# Substitutions in a nanobody designed against signal peptidase I

Target, signal peptidase I: MSPNVVVGNALAEGEMRRGWFMGHFLTPADDPRSLSHLEMKWAVHKAGEGRPEWATNTEATTLSILISGRFRIQFPDQEVVLKSEGDYVLWLPGVAHYWCAEIDSTILTIRWPSIPGDSMNLKSKAN

Starting nanobody, numbered sequentially rather than by an antibody scheme: QVQLQESGGGLVQAGGSLRLSCAASGNISRFIMMGWYRQAPGKEREFVAAIFSDGFTNYADSVKGRFTISRDNAKNTVYLQMNSLKPEDTAVYYCASNGEAYWGQGTQVTVSS

Here is the predicted structure of the unmutated complex.
Amino acid sequence: MSPNVVVGNALAEGEMRRGWFMGHFLTPADDPRSLSHLEMKWAVHKAGEGRPEWATNTEATTLSILISGRFRIQFPDQEVVLKSEGDYVLWLPGVAHYWCAEIDSTILTIRWPSIPGDSMNLKSKAN
Amino acid sequence: QVQLQESGGGLVQAGGSLRLSCAASGNISRFIMMGWYRQAPGKEREFVAAIFSDGFTNYADSVKGRFTISRDNAKNTVYLQMNSLKPEDTAVYYCASNGEAYWGQGTQVTVSS
């Protein structure tokens, strides 16, 4: 039987999945953190780290919240820099985005719903 | 694809200066991030400096006040001015772009005491 109360550490639990510690991808499926409603990532990025390519999500809305650091999220028509604890940005499905850390940064990211294959890279911005 | 070519490395005495250049070519339409990393023999690659499209710059603590990163957008080129060089700065210096996705082949900097 799965526990009704789970206590853990997002950093430690996400380490094997590039920060993702809740979502559809967790096993066993009866684990309370194995969810289709949302997925969550506790991400620690070194200065200069970022995506190789622009990305988008087909179905999910994304919320990224700065825990610490200075973190850039680039959109086609807008630049956003999260630079104070609690600064956030939210974007809807289909929005192309790119991110990088301007200094060492910790970001909490939540996406909903949690769907296999929803995230995809966009080569058009790389040309 | 993006190709990055470093130049300007060489041998210099401690206290001297060098200026490294990184020219980008290939399919880059915009630079969001350009940066410098270095790797000394037997050590892991470490961050040195970066410049971002909004003009923000960041430096490793070990080089602050001695190194200056800058860029010329018209030439798709980033520069690293290295002053007051120390033997500890000896390393292969690599240019990187777009969140460390693209790397140059490196240029050797050797600082003699």
């Amino acid at each position: 039987m799965s526990p009704n109360v789970v206590v853990g550490n997002a950093l430690a639990e996400g380490e094997m999945r590039r920060g993702w510690f809740m979502g559809h991808f967790l096993t066993p499926a009866d684990d309370p953190r194995s969810l289709s409603h949302l997925e969550m990532k506790w991400a620690v990025h070194k200065a200069g780290e970022g995506r190789p390519e622009w990305a988008t999500n087909t179905e999910a809305t994304t919320l990224s919240i700065l825990i610490s650091g200075r973190f850039r999220i680039q959109f086609p028509d807008q630049e956003v820099v999260l630079k104070s604890e609690g600064d956030y940005v939210l974007w809807l499905p289909g929005v192309a985005h790119y991110w990088c850390a301007e200094i060492d940064s910790t970001i909490l990211t939540i996406r909903w719903p949690s769907i296999p294959g929803d995230s995809m890279n966009l080569k058009s911005k790389a040309n | 694809q993006v190709q990055l070519q470093e130049s300007g490395g060489g041998l210099v005495q401690a206290g001297g200066s060098l200026r490294l250049s990184c020219a980008a070519s290939g399919n880059i339409s915009r630079f969001i991030m350009m940066g410098w990393y270095r790797q000394a023999p037997g050590k892991e690659r470490e961050f040195v400096a970066a410049i971002f499209s909004d003009g923000f710059t960041n430096y490793a603590d070990s080089v602050k006040g001695r190194f200056t990163i800058s860029r010329d957008n018209a030439k798709n080129t980033v520069y690293l001015q290295m002053n007051s060089l120390k033997p500890e700065d000896t390393a292969v210096y690599y240019c990187a772009s777009n969140g460390e996705a693209y790397w140059g082949q490196g240029t050797q900097v050797t600082v003699s005491s």

All structures and binding effects described here were computed, and experiments might show otherwise.

1. Asn98→Leu, in CDR3 of the starting design, was predicted to impair binding severely. The backbone of Asn98 had hydrogen-bonded to target Tyr98, but the variant could not be placed reliably. Leucine has the same backbone, so its branched, nonpolar side chain may have been at fault. The starting sequence remained the working design.

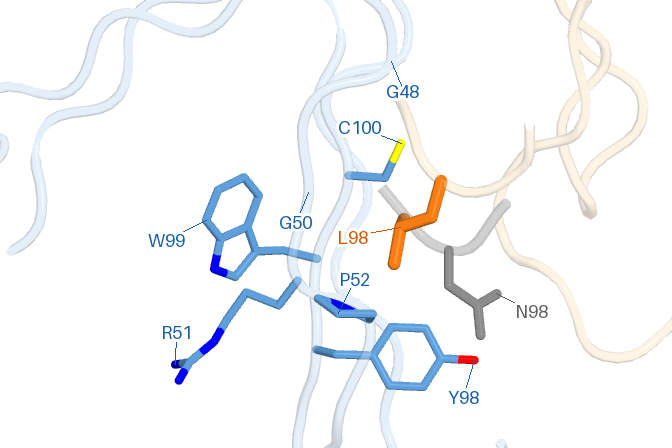
Asn98→Leu near target Gly48, Tyr98 and Cys100, with the old side chain gray, the new one orange and target residues blue. In every panel, a dashed line is a polar contact in that particular model; the text follows the consensus of the predictions, so the two can differ.

2. Ile32→Val + Met33→Leu, in CDR1, was also predicted to impair binding greatly. Ile32 had rested against target Gln74 and Tyr98, and Met33 against target Gly48. No dependable complex emerged. Both replacements were hydrophobic but had less reach, though their effects could not be separated.

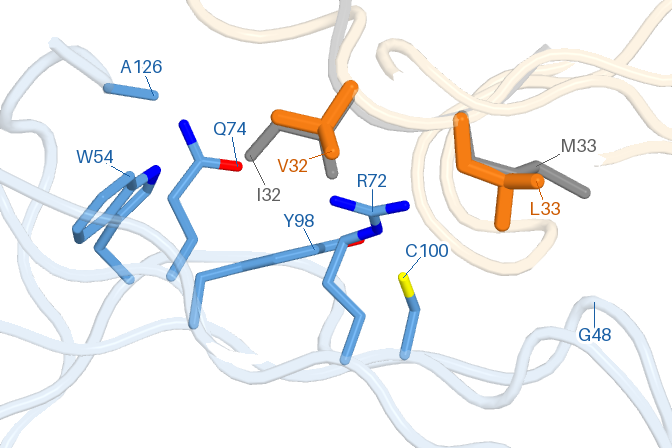
Ile32→Val + Met33→Leu near target Gly48, Gln74 and Tyr98.

3. Ile32→Asp was predicted to impair binding sharply and left the docking uncertain. A short, charged side chain was probably a poor replacement for a hydrocarbon lying against the target's Gln74 and Tyr98, where it would have to shed water. The starting sequence was kept.

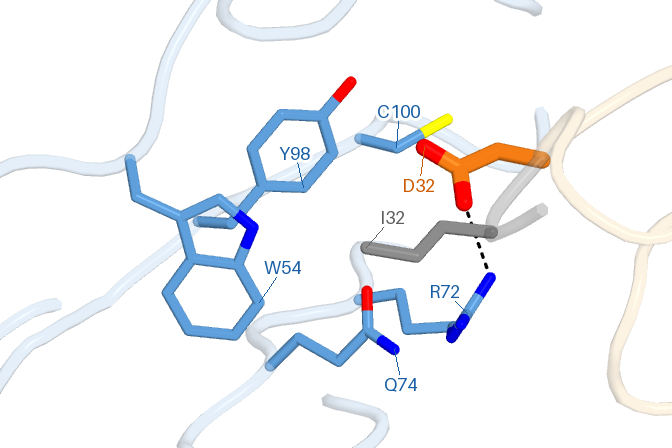
Ile32→Asp near target Gln74, Tyr98 and Cys100.

4. With Asn58→Phe, in CDR2, binding was predicted to be greatly impaired. Asn58 had hydrogen-bonded to the backbone of target Glu102 and touched target Ile103. Phenylalanine cannot make that side-chain bond and needs more room, either of which could explain why no clear binding mode was found.

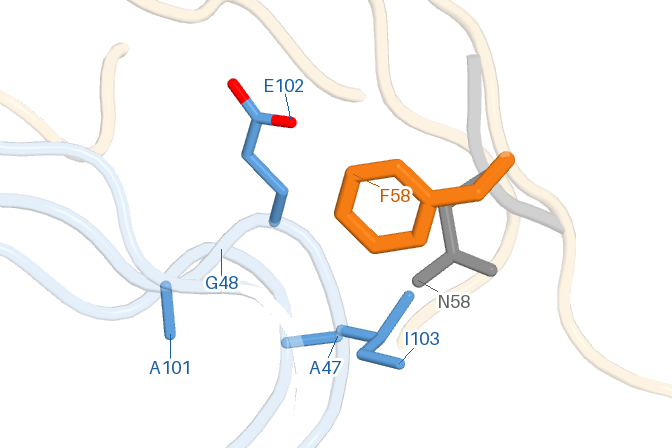
Asn58→Phe, superimposed on the earlier pose, near target Glu102 and Ile103.

5. Asn98→Arg was predicted to improve binding and became the working design. In place of the backbone bond to target Tyr98, arginine hydrogen-bonded to the backbone of target Gly48 and lay against target Tyr98 and Cys100. The nanobody shifted, bringing its Ile32 and Met33 against target Cys100 and letting its Ser53 bond to target Glu79. Arginine's long stem and hydrogen-donating tip apparently served both the strand surface and the neighboring loop, as leucine could not.

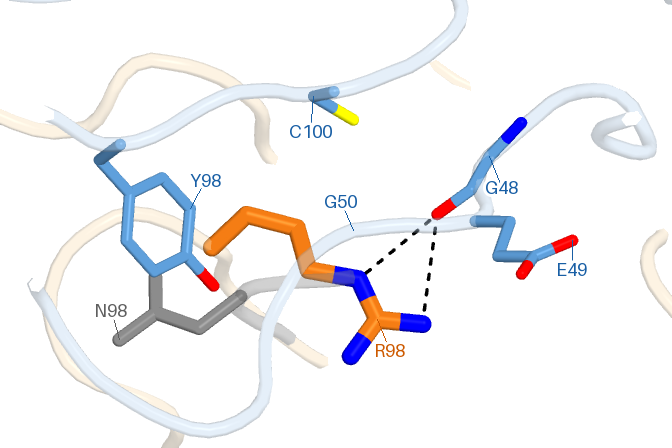
Asn98→Arg near target Gly48, Tyr98 and Cys100.

6. Ile32→Gln + Phe56→Asn was predicted to impair binding heavily and was discarded. Ile32 had by now been covering target Arg72, Gln74, Tyr98 and Cys100, while Phe56 of CDR2 lay on target Arg70, Glu102 and Ile103. The variant had no convincing placement. Amides probably replaced this hydrophobic packing poorly, although either substitution could have been responsible.

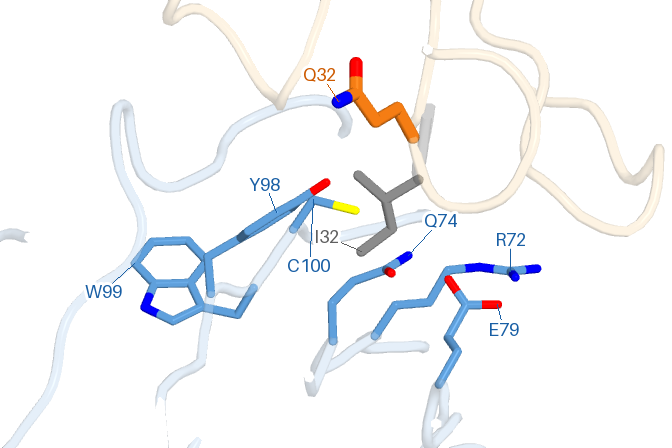
Ile32→Gln near target Arg72, Gln74, Tyr98 and Cys100.

7. Ser53→Phe, in CDR2, was predicted to impair binding to a large degree. Serine had hydrogen-bonded to target Glu79, and without it no reliable complex formed in the model. Exchanging a small hydroxyl for a bulky ring probably suited this charged patch badly. The working design was unchanged.

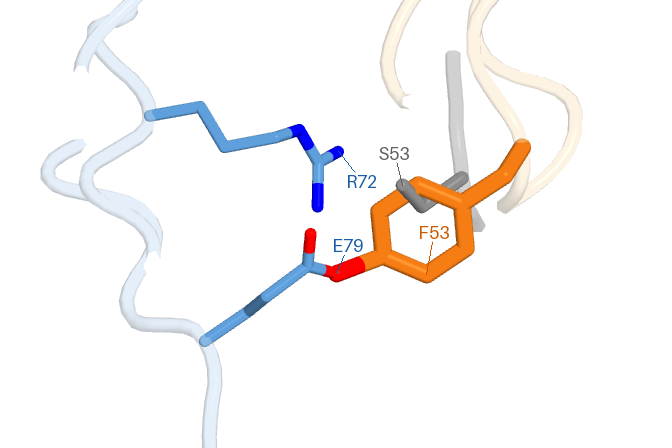
Ser53→Phe near target Arg72 and Glu79.

8. Asn58→Ser was predicted to improve binding and was carried forward alongside Arg98. Serine kept the bond to the backbone of target Glu102 but no longer touched target Ile103. Binder Phe52 exchanged contact with target Ala101 for target Arg72, to which binder Ser53 also bonded. Binder Asp54 lost its salt bridge to target Arg70 and its packing against Arg72, while keeping the Arg72 salt bridge. A smaller polar residue may have let CDR2 settle better, but these mixed changes did not clearly explain the gain.

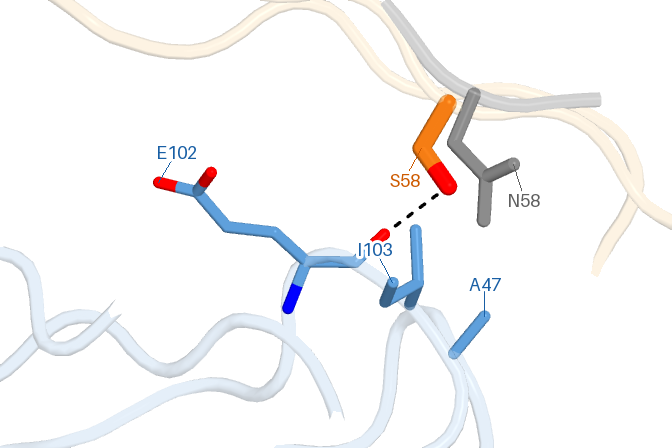
Asn58→Ser near target Ala47, Glu102 and Ile103.

9. For Met33→Asn + Phe52→His, binding was predicted to be severely impaired, and the pair was dropped. Met33 had only grazed target Gly48 and Cys100, whereas Phe52 of CDR2 had packed against target Arg72, Cys100 and Glu102. The variant's position on the target was unresolved. A smaller, more polar ring at 52 was a plausible cause, but was not tested alone.

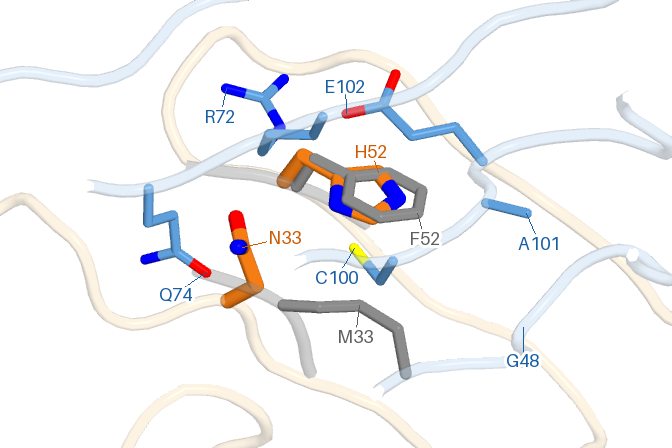
Met33→Asn + Phe52→His near target Gly48, Arg72, Cys100 and Glu102.

10. Arg30→Ser + Ile32→Met, in CDR1, was predicted to improve binding, and both joined the working design. Arg30 had merely brushed target Gln74, and serine made no persistent contact. Methionine retained isoleucine's contacts with target Arg72, Gln74, Tyr98 and Cys100 and extended to target Glu79 and Trp99. Its flexible, nonpolar chain may have followed the strands more closely, although removal of Arg30 could also have contributed.

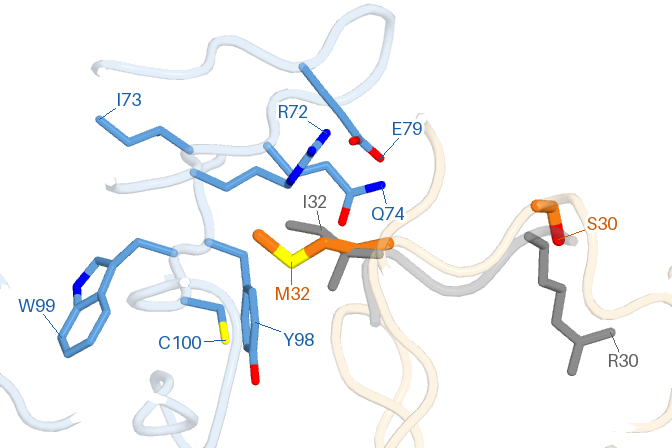
Arg30→Ser + Ile32→Met near target Arg72, Gln74, Glu79, Tyr98, Trp99 and Cys100.

11. Ser58→Ile was predicted to impair binding greatly and was not retained. It removed the hydroxyl that bonded to the backbone of target Glu102, and docking became unreliable. Together with the phenylalanine result, this suggested that the position needed a compact polar group, despite the hydrophobic target Ile103 nearby.

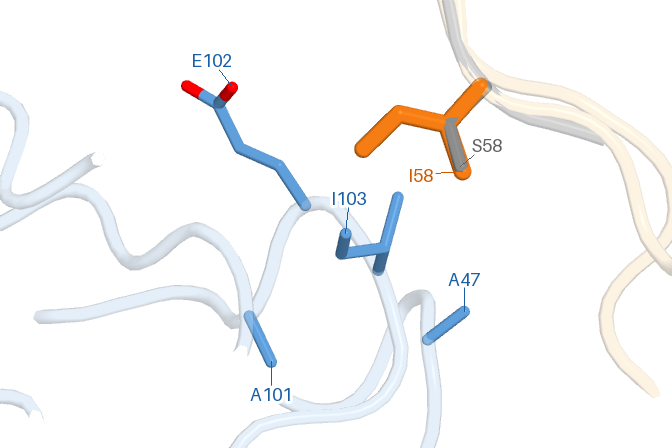
Ser58→Ile, superimposed on the earlier pose, near target Glu102 and Ile103.

12. Asp54→Glu + Ser58→Tyr, in CDR2, was likewise predicted to impair binding severely, with no well-defined complex. Asp54 had formed a salt bridge with target Arg72, and Ser58 a bond to the target's Glu102 backbone. The charge and the hydroxyl were preserved, but on longer side chains. Tyrosine's bulk was consistent with the earlier losses at 58, so the effect of glutamate remained unknown.

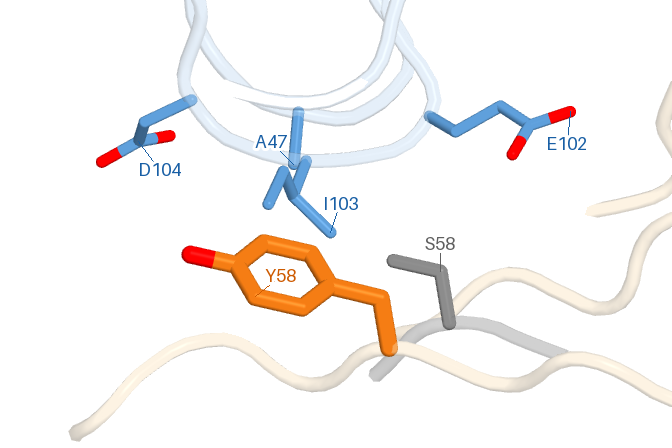
Ser58→Tyr near target Ala47, Glu102 and Ile103.

13. Phe52→Ile was predicted to impair binding strongly and was discarded. The ring had spanned target Arg72, Cys100 and Glu102, and the variant could not be docked with confidence. Because isoleucine is also hydrophobic, the site probably depended on phenylalanine's broad, flat shape as well.

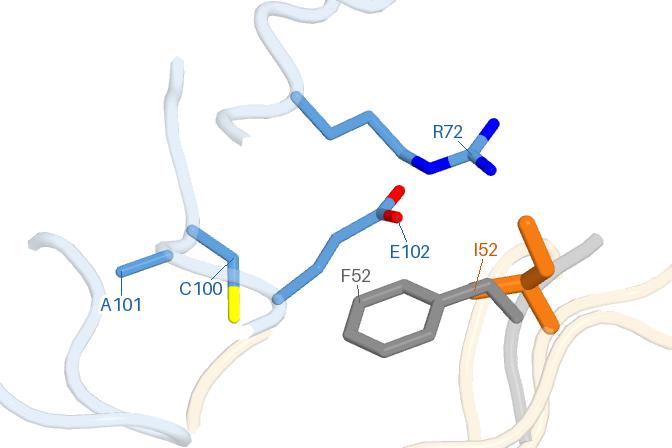
Phe52→Ile, superimposed on the earlier pose, near target Arg72, Cys100 and Glu102.

14. Arg98→Asp was predicted to impair binding by a wide margin, so arginine stayed. Aspartate still touched target Tyr98 and bonded to it through the backbone, but lost the bond to target Gly48 and the packing on target Gly50 and Cys100. Binder Gly99 also lost its backbone bond to target Trp54. The short carboxylate presumably lacked both the reach and the hydrogen donors to engage the Gly48 loop.

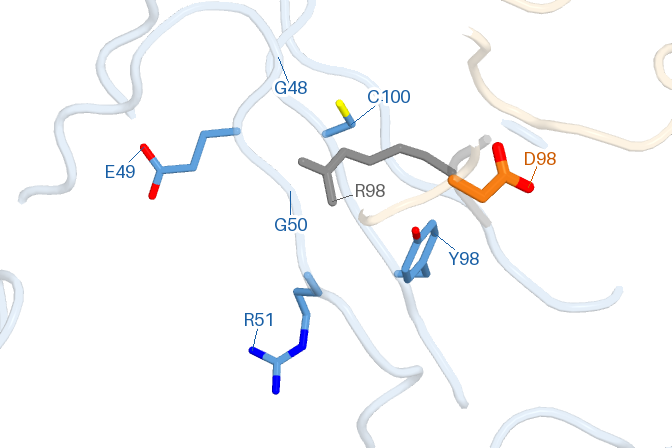
Arg98→Asp near target Gly48, Gly50, Tyr98 and Cys100.

15. Gly99→Leu, in CDR3, was predicted to impair binding greatly and was set aside. Leucine packed against target Trp54, Gln74 and Tyr98, but glycine's backbone bond to that tryptophan disappeared, as did the contact between binder Met32 and target Trp99. The added side chain may have crowded the interface or restricted a backbone shape that glycine allowed.

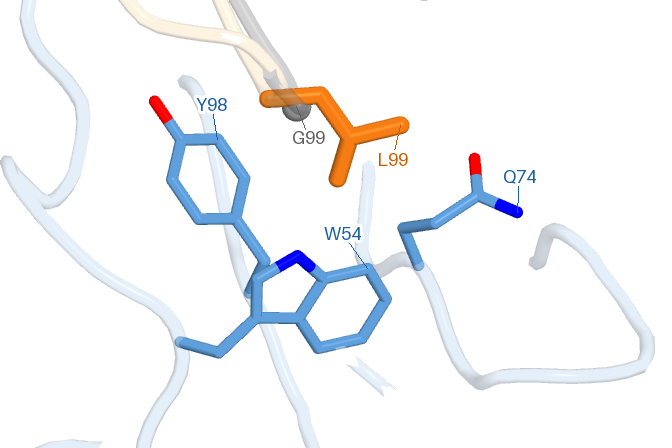
Gly99→Leu near target Trp54, Gln74 and Tyr98.

16. Ser53→Tyr + Asp54→Pro was predicted to impair binding severely, leaving no credible arrangement of the complex. Ser53 had bonded to target Arg72 and Glu79, and Asp54 had paired with the same arginine. Tyrosine added bulk, while proline removed the charge and constrained CDR2. Their separate contributions were unknown, and neither was kept.

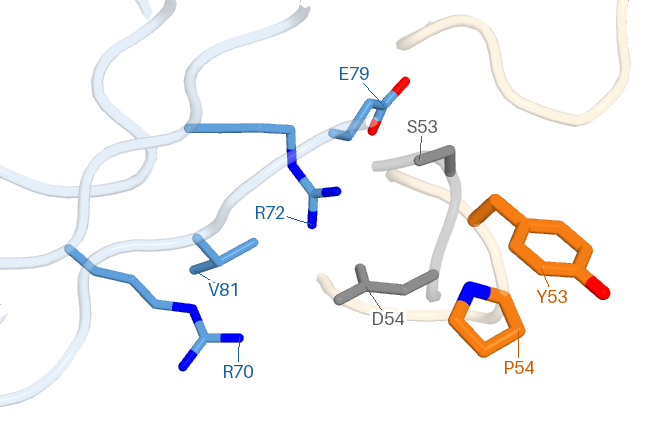
Ser53→Tyr + Asp54→Pro, superimposed on the earlier pose, near target Arg72 and Glu79.

The best sequence overall was design 10, carrying Arg30→Ser + Ile32→Met + Asn58→Ser + Asn98→Arg. It was predicted to improve binding greatly over the start, and its interface was modelled with confidence.

Final nanobody: QVQLQESGGGLVQAGGSLRLSCAASGNISSFMMMGWYRQAPGKEREFVAAIFSDGFTSYADSVKGRFTISRDNAKNTVYLQMNSLKPEDTAVYYCASRGEAYWGQGTQVTVSS

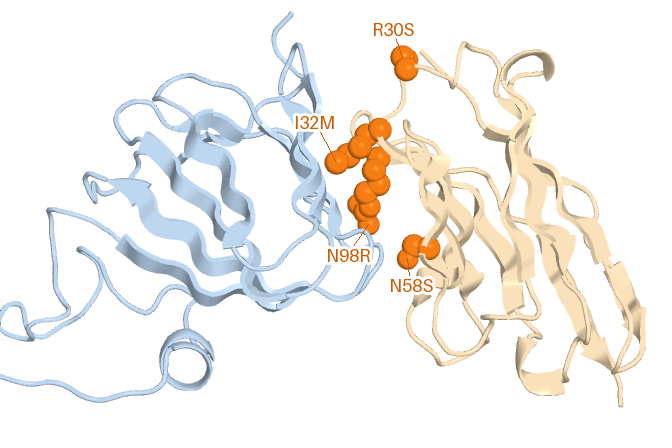
The final complex, with the target pale blue, the nanobody pale orange and side chains differing from the start as orange spheres.

The predictions favored nonpolar coverage of the target strands bearing Arg72, Gln74, Tyr98 and Cys100, through a flexible hydrophobic residue at binder position 32 and phenylalanine at 52. They favored arginine at binder position 98, reaching the target's Gly48 backbone, with glycine beside it at 99. In CDR2, small polar side chains were preferred: serine at 53 for target Arg72 and Glu79, and serine at 58 for the target's Glu102 backbone.

Binder Asp54 supplied a salt bridge to target Arg72, and binder Phe56 covered target Arg70, Glu102 and Ile103, though neither was varied alone. Framework Tyr37 and Phe47, never substituted, met the target's Ala47–Gly48 loop. On the binder, the predictions argued against aspartate at 32, leucine or aspartate at 98, loss of the ring at 52, and bulky side chains at 53, 58 or 99.